# Side-chain swaps in a nanobody against the protease Prp

Target, ribosomal processing cysteine protease Prp from Eubacteriales: MIRVTVEKSNDTYVSFRSKGHAGYAPAGEDIVCAAVSALIITTVNSIETFTEDAMELKEDDGYLFFRFTGVVSAQTRLLMDSLVLGLSQIQESCDNKYLEVITKEV

Starting nanobody (VHH) binder: QVQLQESGGGLVQAGGSLRLSCTTSGFTDSIQVGSWFRQAPGEEREFVGAILLFFGNTYYADSVKGRFTISRDNAKNTFYLQMNSLKTEDTAVYYCAAATYISGRKGRPDFYSYWGQGTQVTVSS

In silico complex, binder last:
């Protein structure tokens, strides 16, 4: 199972964490892992490309974390809302078996 | 503390090729962006290109696009600048730089906290 934790403070995104493997199929054939990875990577690249917002990233096998180190722009909020929407749709389409998305207030 | 060291500079004929290396040491796990800048005498430092070390995305100044390629070898804590089709206008001191977070400000010198000492590239006609 992939566990996604999104941290917010007063409707402002603070951090994003993804940990685990979906376990839908073997590595290299797991379409749930591929879909989740594509959404996360596209979102990070979009923030870096379309905004001046700063992020610190950490990654390893089955792990991705990023946090905003400065001001979070309206454009970044929209991109993060899109990410959360897409991940929530994947979670629902897989009957909550392979992906869990949790949002926390901090 | 992060330290950067350039190597591979030298003299090359116009139309030739040269590969620069930037070796990082110290607190290397914190580095998110590697970049190359250059400075000709009497000029400001000019952005050449950057690489996001996690994702491998590369970005280039218009003056070098199509001729220069940035790559990395994360296992060696090294990133590279492959310079092809060199012109006399490419003559400069080349600096590598690094930052510990990613941002759309990667083309600006003041974004980077860590710098190498520079290596001379001279392109003769």
């Amino acid at each position: 199972m992939i566990r996604v934790t999104v941290e917010k403070s007063n409707d402002t995104y603070v951090s994003f964490r993804s940990k685990g493997h979906a376990g839908y199929a073997p590595a290299g054939e797991d379409i749930v892992c591929a879909a989740v990875s594509a959404l996360i990577i596209t979102t990070v690249n979009s923030i870096e490309t379309f905004t001046e917002d700063a992020m610190e990233l950490k990654e390893d096998d089955g792990y991705l974390f990023f946090r905003f180190t400065g001001v979070v722009s309206a454009q970044t909020r929209l991109l993060m809302d899109s990410l959360v929407l897409g991940l929530s749709q994947i979670q629902e389409s897989c009957d909550n078996k392979y992906l869990e998305v949790i949002t926390k207030e901090v | 503390q992060v330290q950067l060291q350039e190597s591979g500079g030298g003299l090359v004929q116009a139309g030739g090729s040269l590969r620069l290396s930037c070796t990082t040491s110290g607190f290397t796990d914190s580095i998110q962006v590697g970049s190359w800048f250059r400075q000709a005498p009497g000029e400001e430092r000019e952005f050449v290109g950057a690489i996001l070390l996690f994702f491998g995305n590369t970005y280039y100044a218009d003056s070098v696009k199509g001729r220069f390629t940035i790559s990395r070898d994360n296992a060696k804590n090294t990133f590279y600048l492959q310079m092809n089709s060199l012109k006399t206008e490419d003559t400069a001191v080349y600096y590598c730089a690094a930052a510990t977070y990613i941002s759309g400000r990667k083309g600006r010198p003041d974004f980077y906290s860590y710098w190498g000492q520079g290596t001379q590239v001279t392109v003769s006609s």

The target site comprised a helix bearing Val44, Asn45 and Glu48, a loop around Glu52, and a strand from Met55 to Glu59. The binder's CDR1 met the strand, CDR2 spanned helix and strand, and CDR3 reached all three elements. Numbering is sequential along each chain rather than by an antibody scheme. All structures and outcomes were computed predictions, not measurements.

## Gln32Phe

The CDR1 swap Gln32Phe was expected to reduce affinity relative to the starting design. Glutamine had hydrogen-bonded to the backbone of target Leu57, which a phenyl ring cannot do. The variant could not be placed reliably, leaving the cause uncertain.

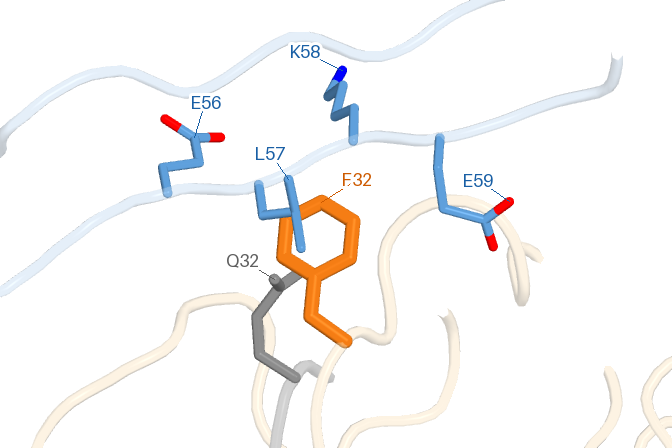
Gln32Phe near target Leu57, with the old side chain gray, the new one orange and target residues blue. Each close-up shows one of several predicted models, with close polar atoms joined by dashes; only those that persist from model to model count as bonds in the text.

## Ile102Trp

Ile102Trp, in CDR3, was expected to hurt. Isoleucine had rested against target Glu48, Met55 and Leu57, pairing its backbone with that of Met55. No dependable model emerged with tryptophan, which may be too bulky for this space.

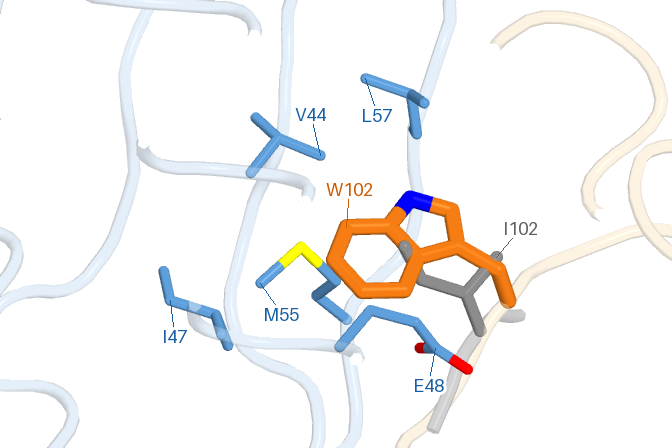
Ile102Trp beside target Glu48, Met55 and Leu57.

## Leu52Arg

In CDR2, Leu52Arg was expected to leave affinity about unchanged and was not kept. Arginine preserved leucine's contact with target Glu48, adding a salt bridge to it and a hydrogen bond to target Asn45. Binder Arg108 gained a salt bridge to target Glu52, but binder Lys106 lost its own to Glu48, perhaps offsetting the gains.

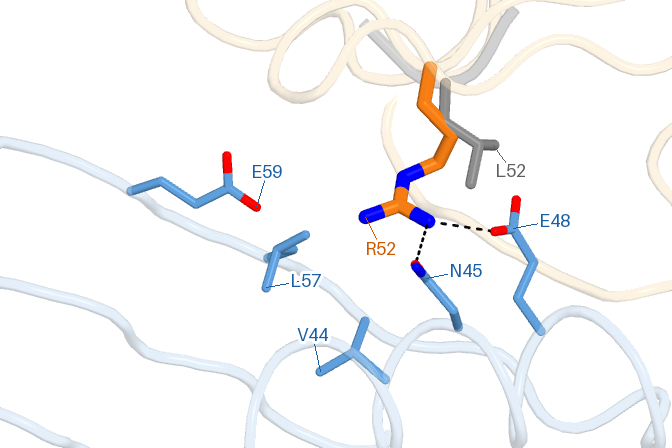
Leu52Arg beside target Asn45 and Glu48.

## Tyr101Val

The CDR3 swap Tyr101Val was expected to enhance affinity, giving the best design so far. Tyrosine had lain against target Glu56, whereas valine met target Ala54, Met55 and Thr69. A compact, branched side chain apparently suited this fairly nonpolar patch.

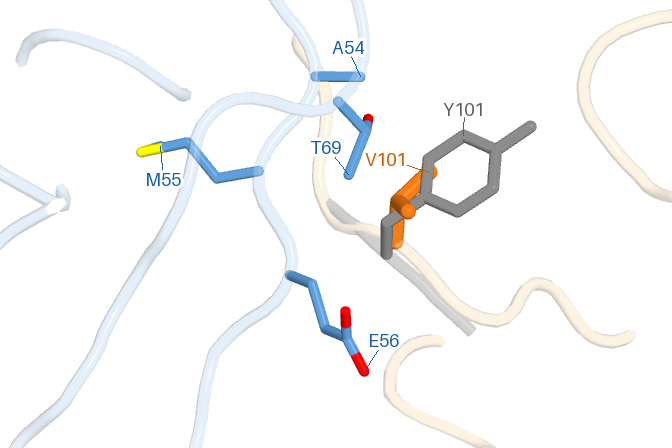
Tyr101Val with target Ala54, Met55, Glu56 and Thr69.

## Gln32Ser and Gly34Thr

Together, Gln32Ser and Gly34Thr in CDR1 were expected to make little difference, and neither was retained. Serine lost the hydrogen bond to target Leu57, and binder position 34 still made no lasting contact. Binder Phe54 replaced its neighbor Phe55 against target Val44 and Leu64, possibly compensating.

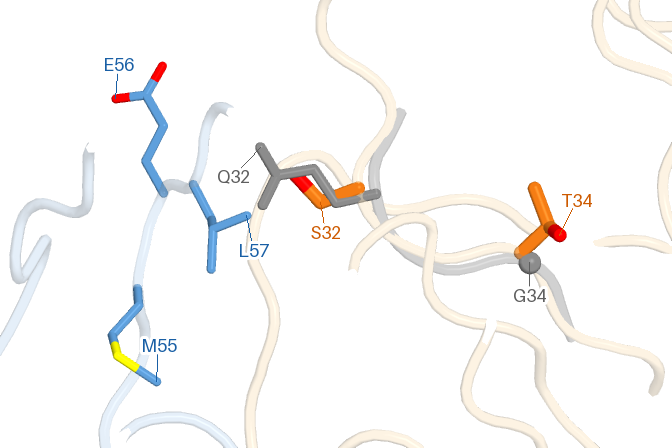
Gln32Ser and Gly34Thr with target Met55, Glu56 and Leu57.

## Val101Leu

The Val101Leu design was expected to be a much weaker binder. Its placement was uncertain, but leucine's longer reach may have spoiled the fit that valine had found against target Ala54, Met55 and Thr69.

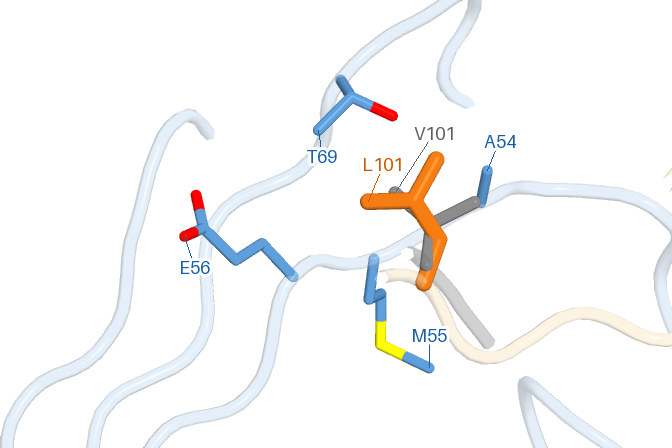
Val101Leu near target Ala54, Met55 and Thr69.

## Phe55Met and Ser103Pro

Combining Phe55Met in CDR2 with Ser103Pro in CDR3 was expected to reduce affinity sharply. Phenylalanine had covered target Val44, Leu57, Glu59 and Leu64, while serine had hydrogen-bonded to the backbone of target Glu52. Methionine lacks the ring and proline the hydroxyl, but no reliable structure emerged, and neither swap could be singled out.

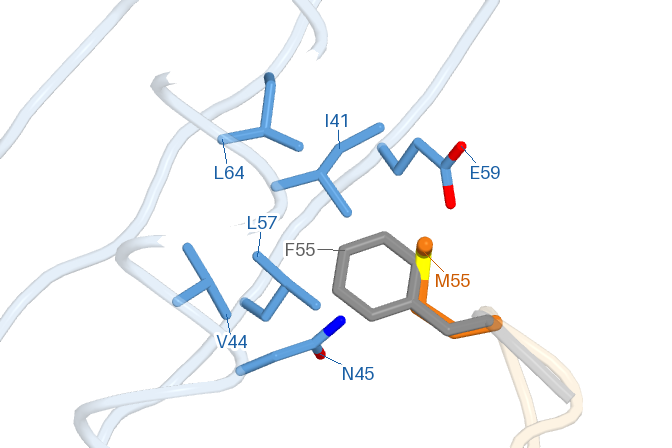
Phe55Met, with the variant overlaid on the earlier design's pose, near target Val44, Leu57 and Leu64.

## Gln32Lys

Gln32Lys was expected to hurt. Lysine kept the hydrogen bond to target Leu57 and added a salt bridge to target Glu59. However, binder Val101 withdrew from target Ala54 and Thr69, and binder Phe55 from target Leu64, suggesting that lost packing outweighed the new charge pair.

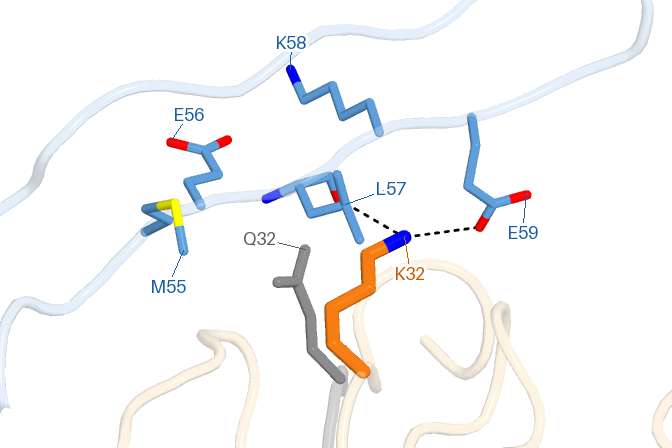
Gln32Lys beside target Leu57 and Glu59.

## Ser103Thr

With Ser103Thr, affinity was expected to fall steeply. Serine had bonded to the backbone of target Glu52 while touching target Ala54. Threonine retains a hydroxyl, so its added methyl may have crowded this loop, though the model was too uncertain to tell.

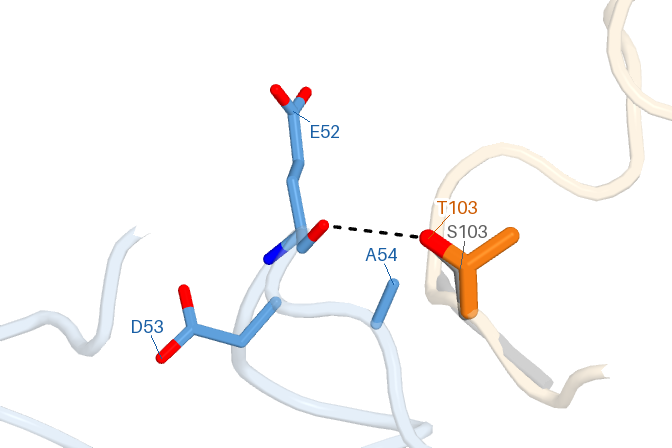
Ser103Thr with target Glu52, Asp53 and Ala54.

## Gln32Asn and Leu52Arg

The design pairing Gln32Asn with Leu52Arg was expected to be a stronger binder, and both swaps joined Val101 in the best design so far. Asparagine kept the hydrogen bond to target Leu57. Arginine bonded to target Asn45 and took over the salt bridge with target Glu48 from binder Lys106. Leu52Arg alone had been neutral, but in a design lacking Val101, so the gain could be assigned only to the pair.

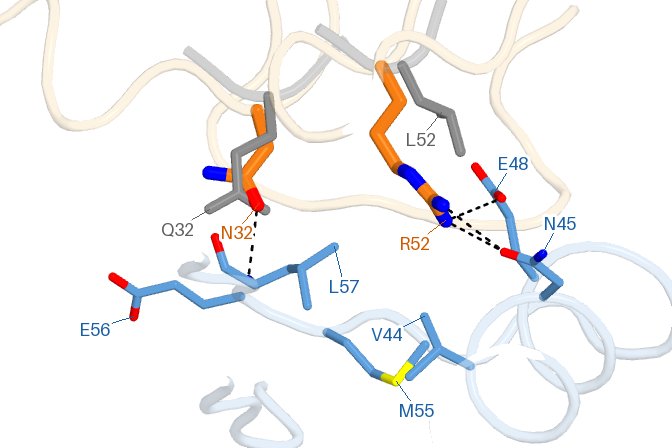
Gln32Asn and Leu52Arg with target Asn45, Glu48 and Leu57.

## Lys106His

Lys106His in CDR3 was expected to be roughly neutral and was not adopted. Lysine now only grazed target Glu48. Histidine settled against that residue as binder Ile102 lost touch with it, perhaps an even exchange.

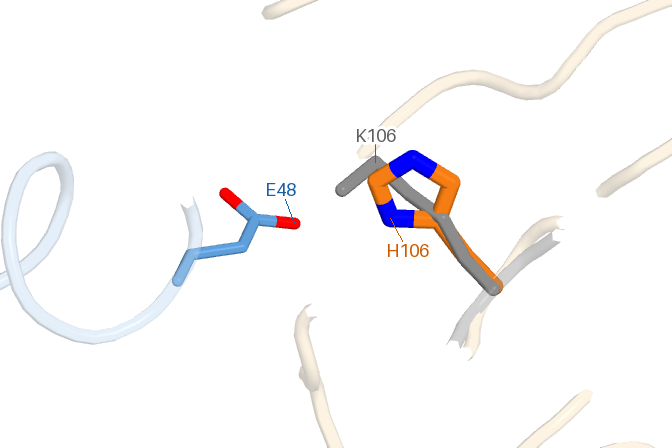
Lys106His beside target Glu48.

## Gly34Val

Gly34Val was expected to help and was carried forward. Neither residue touched the target consistently, but binder Phe54 gained contact with target Lys58, and binder Phe55 with target Val44. Valine may have acted indirectly by steadying the binder's loops.

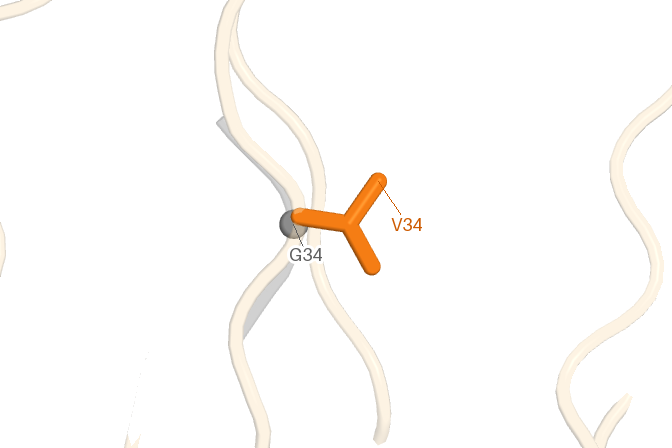
Gly34Val, with no target residue close enough to be drawn.

## Asn32His

Asn32His was expected to reduce affinity greatly. Histidine reproduced asparagine's interactions with target Leu57, so local contacts did not explain the drop. Rearrangement of CDR2 may have mattered, since binder Arg52 left target Leu57 and binder Phe54 displaced its neighbor Phe55 at target Val44.

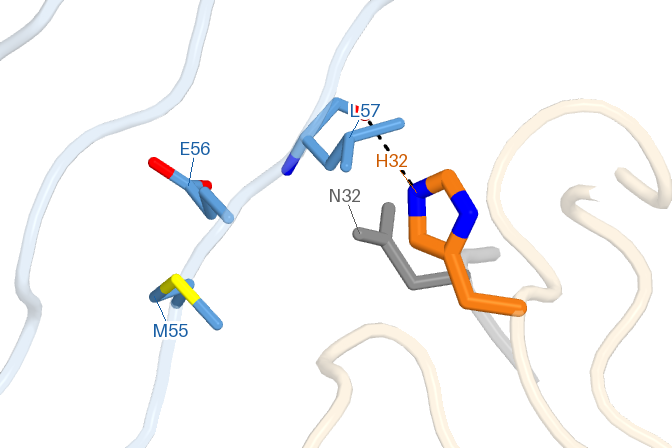
Asn32His near target Met55, Glu56 and Leu57.

## Phe55Thr

The Phe55Thr design was expected to be a far weaker binder. Phenylalanine had spread over target Val44, Leu57 and Leu64, with its backbone bonded to target Glu59. Threonine merely brushed target Asn45 and was probably too small and polar to cover the hydrophobic patch.

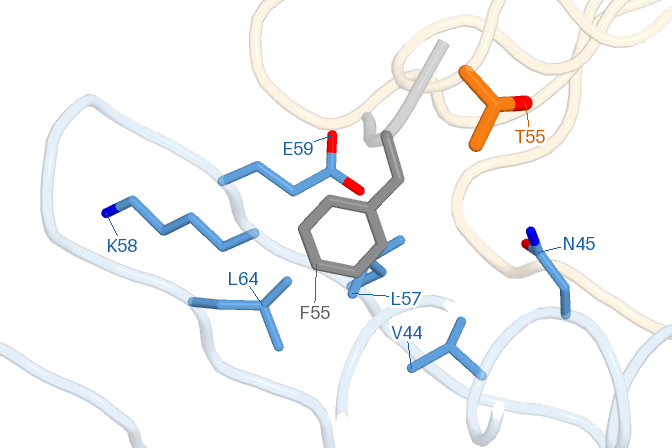
Phe55Thr with target Val44, Asn45, Leu57, Glu59 and Leu64.

## Asn32Gln and Ile102Leu

Asn32Gln with Ile102Leu was expected to hurt considerably. Glutamine preserved asparagine's contacts. Leucine kept the backbone pairing with target Met55 but lost isoleucine's close fit against target Glu48, Met55 and Leu57, and CDR2 contacts also shifted. Altered branching was a plausible cause, although the swaps were not separated.

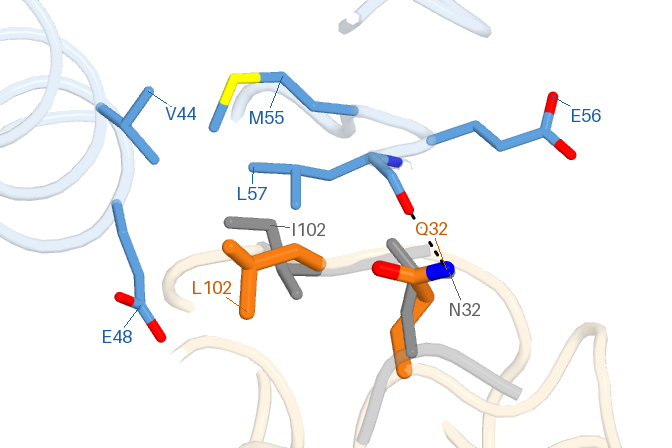
Asn32Gln and Ile102Leu near target Glu48, Met55 and Leu57.

## Asn32Ser and Arg52Ser

For Asn32Ser plus Arg52Ser, a large loss of affinity was expected. Binder Ser32 no longer held target Leu57. Binder Ser52 hydrogen-bonded to target Glu48 but lacked arginine's salt bridge and its reach to target Asn45 and Leu57. Binder Phe55 also parted from target Glu59 and Leu64. Either shortened side chain could have contributed.

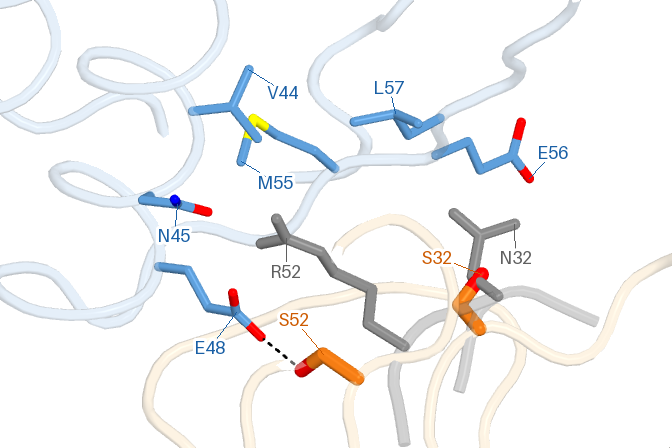
Asn32Ser and Arg52Ser with target Asn45, Glu48 and Leu57.

## Ile102Arg

Ile102Arg was expected to weaken binding severely. The variant had no trustworthy placement, but a long, charged side chain probably fitted poorly where isoleucine had met the nonpolar target residues Met55 and Leu57.

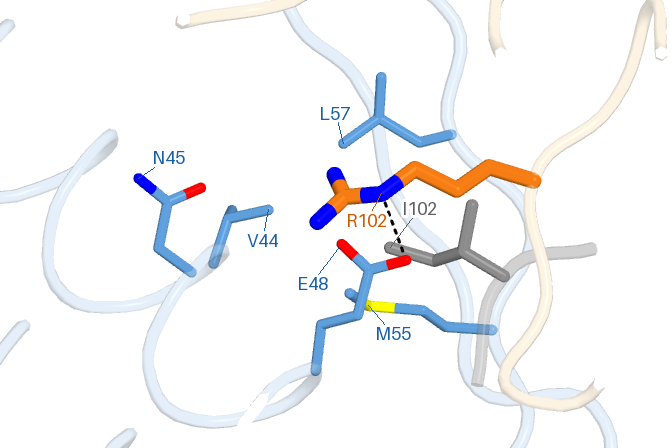
Ile102Arg beside target Glu48, Met55 and Leu57.

## Tyr59Phe

The CDR2 swap Tyr59Phe was expected to reduce affinity. The ring still lay against target Glu48, but the hydrogen bond to it disappeared with the hydroxyl, a likely cause. Binder Arg52 and Phe55 also lost contacts.

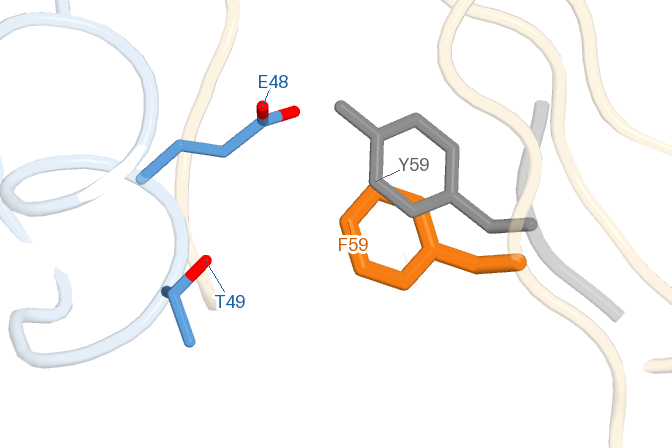
Tyr59Phe near target Glu48 and Thr49.

## The resulting design and the target's preferences

The best design overall carried Gln32Asn, Gly34Val, Leu52Arg and Tyr101Val. It was expected to be a much stronger binder than the starting nanobody, although its interface was predicted with only moderate confidence.

Final sequence: QVQLQESGGGLVQAGGSLRLSCTTSGFTDSINVVSWFRQAPGEEREFVGAIRLFFGNTYYADSVKGRFTISRDNAKNTFYLQMNSLKTEDTAVYYCAAATVISGRKGRPDFYSYWGQGTQVTVSS

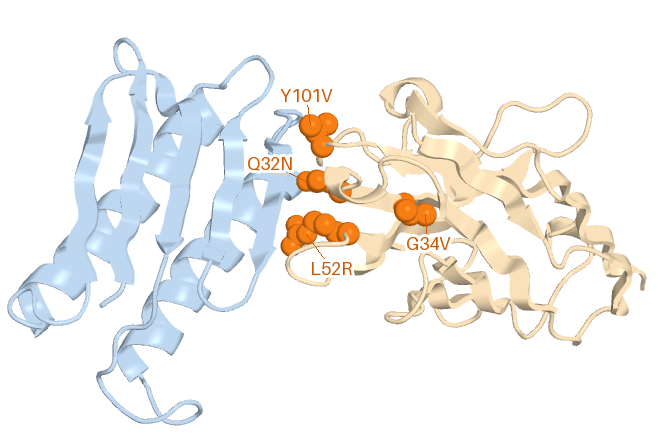
The final complex, with the target pale blue, the binder pale orange and side chains that differ from the start as orange spheres.

The predictions favored closely fitted hydrophobic side chains on the binder: aromatic Phe55 over target Val44, Leu57 and Leu64, Ile102 against target Met55 and Leu57, and compact Val101 by target Ala54 and Thr69. Binder Val34 appeared to lend indirect support.

Around these, the predictions favored polar partners for the target's helix and exposed backbone. Binder Tyr59 and Arg52 engaged target Glu48, while binder Asn32 and Ser103 bonded to the backbones of target Leu57 and Glu52, respectively. Binder Arg52 and Asn32 showed a benefit as a pair.

On the binder, the predictions argued against rings or lysine at position 32, threonine at 55, removal of the hydroxyl at 59, enlargement of Val101 or Ser103, and bulky or charged residues at 102. Although the site was acidic, no single swap that added a positive charge was expected to enhance affinity.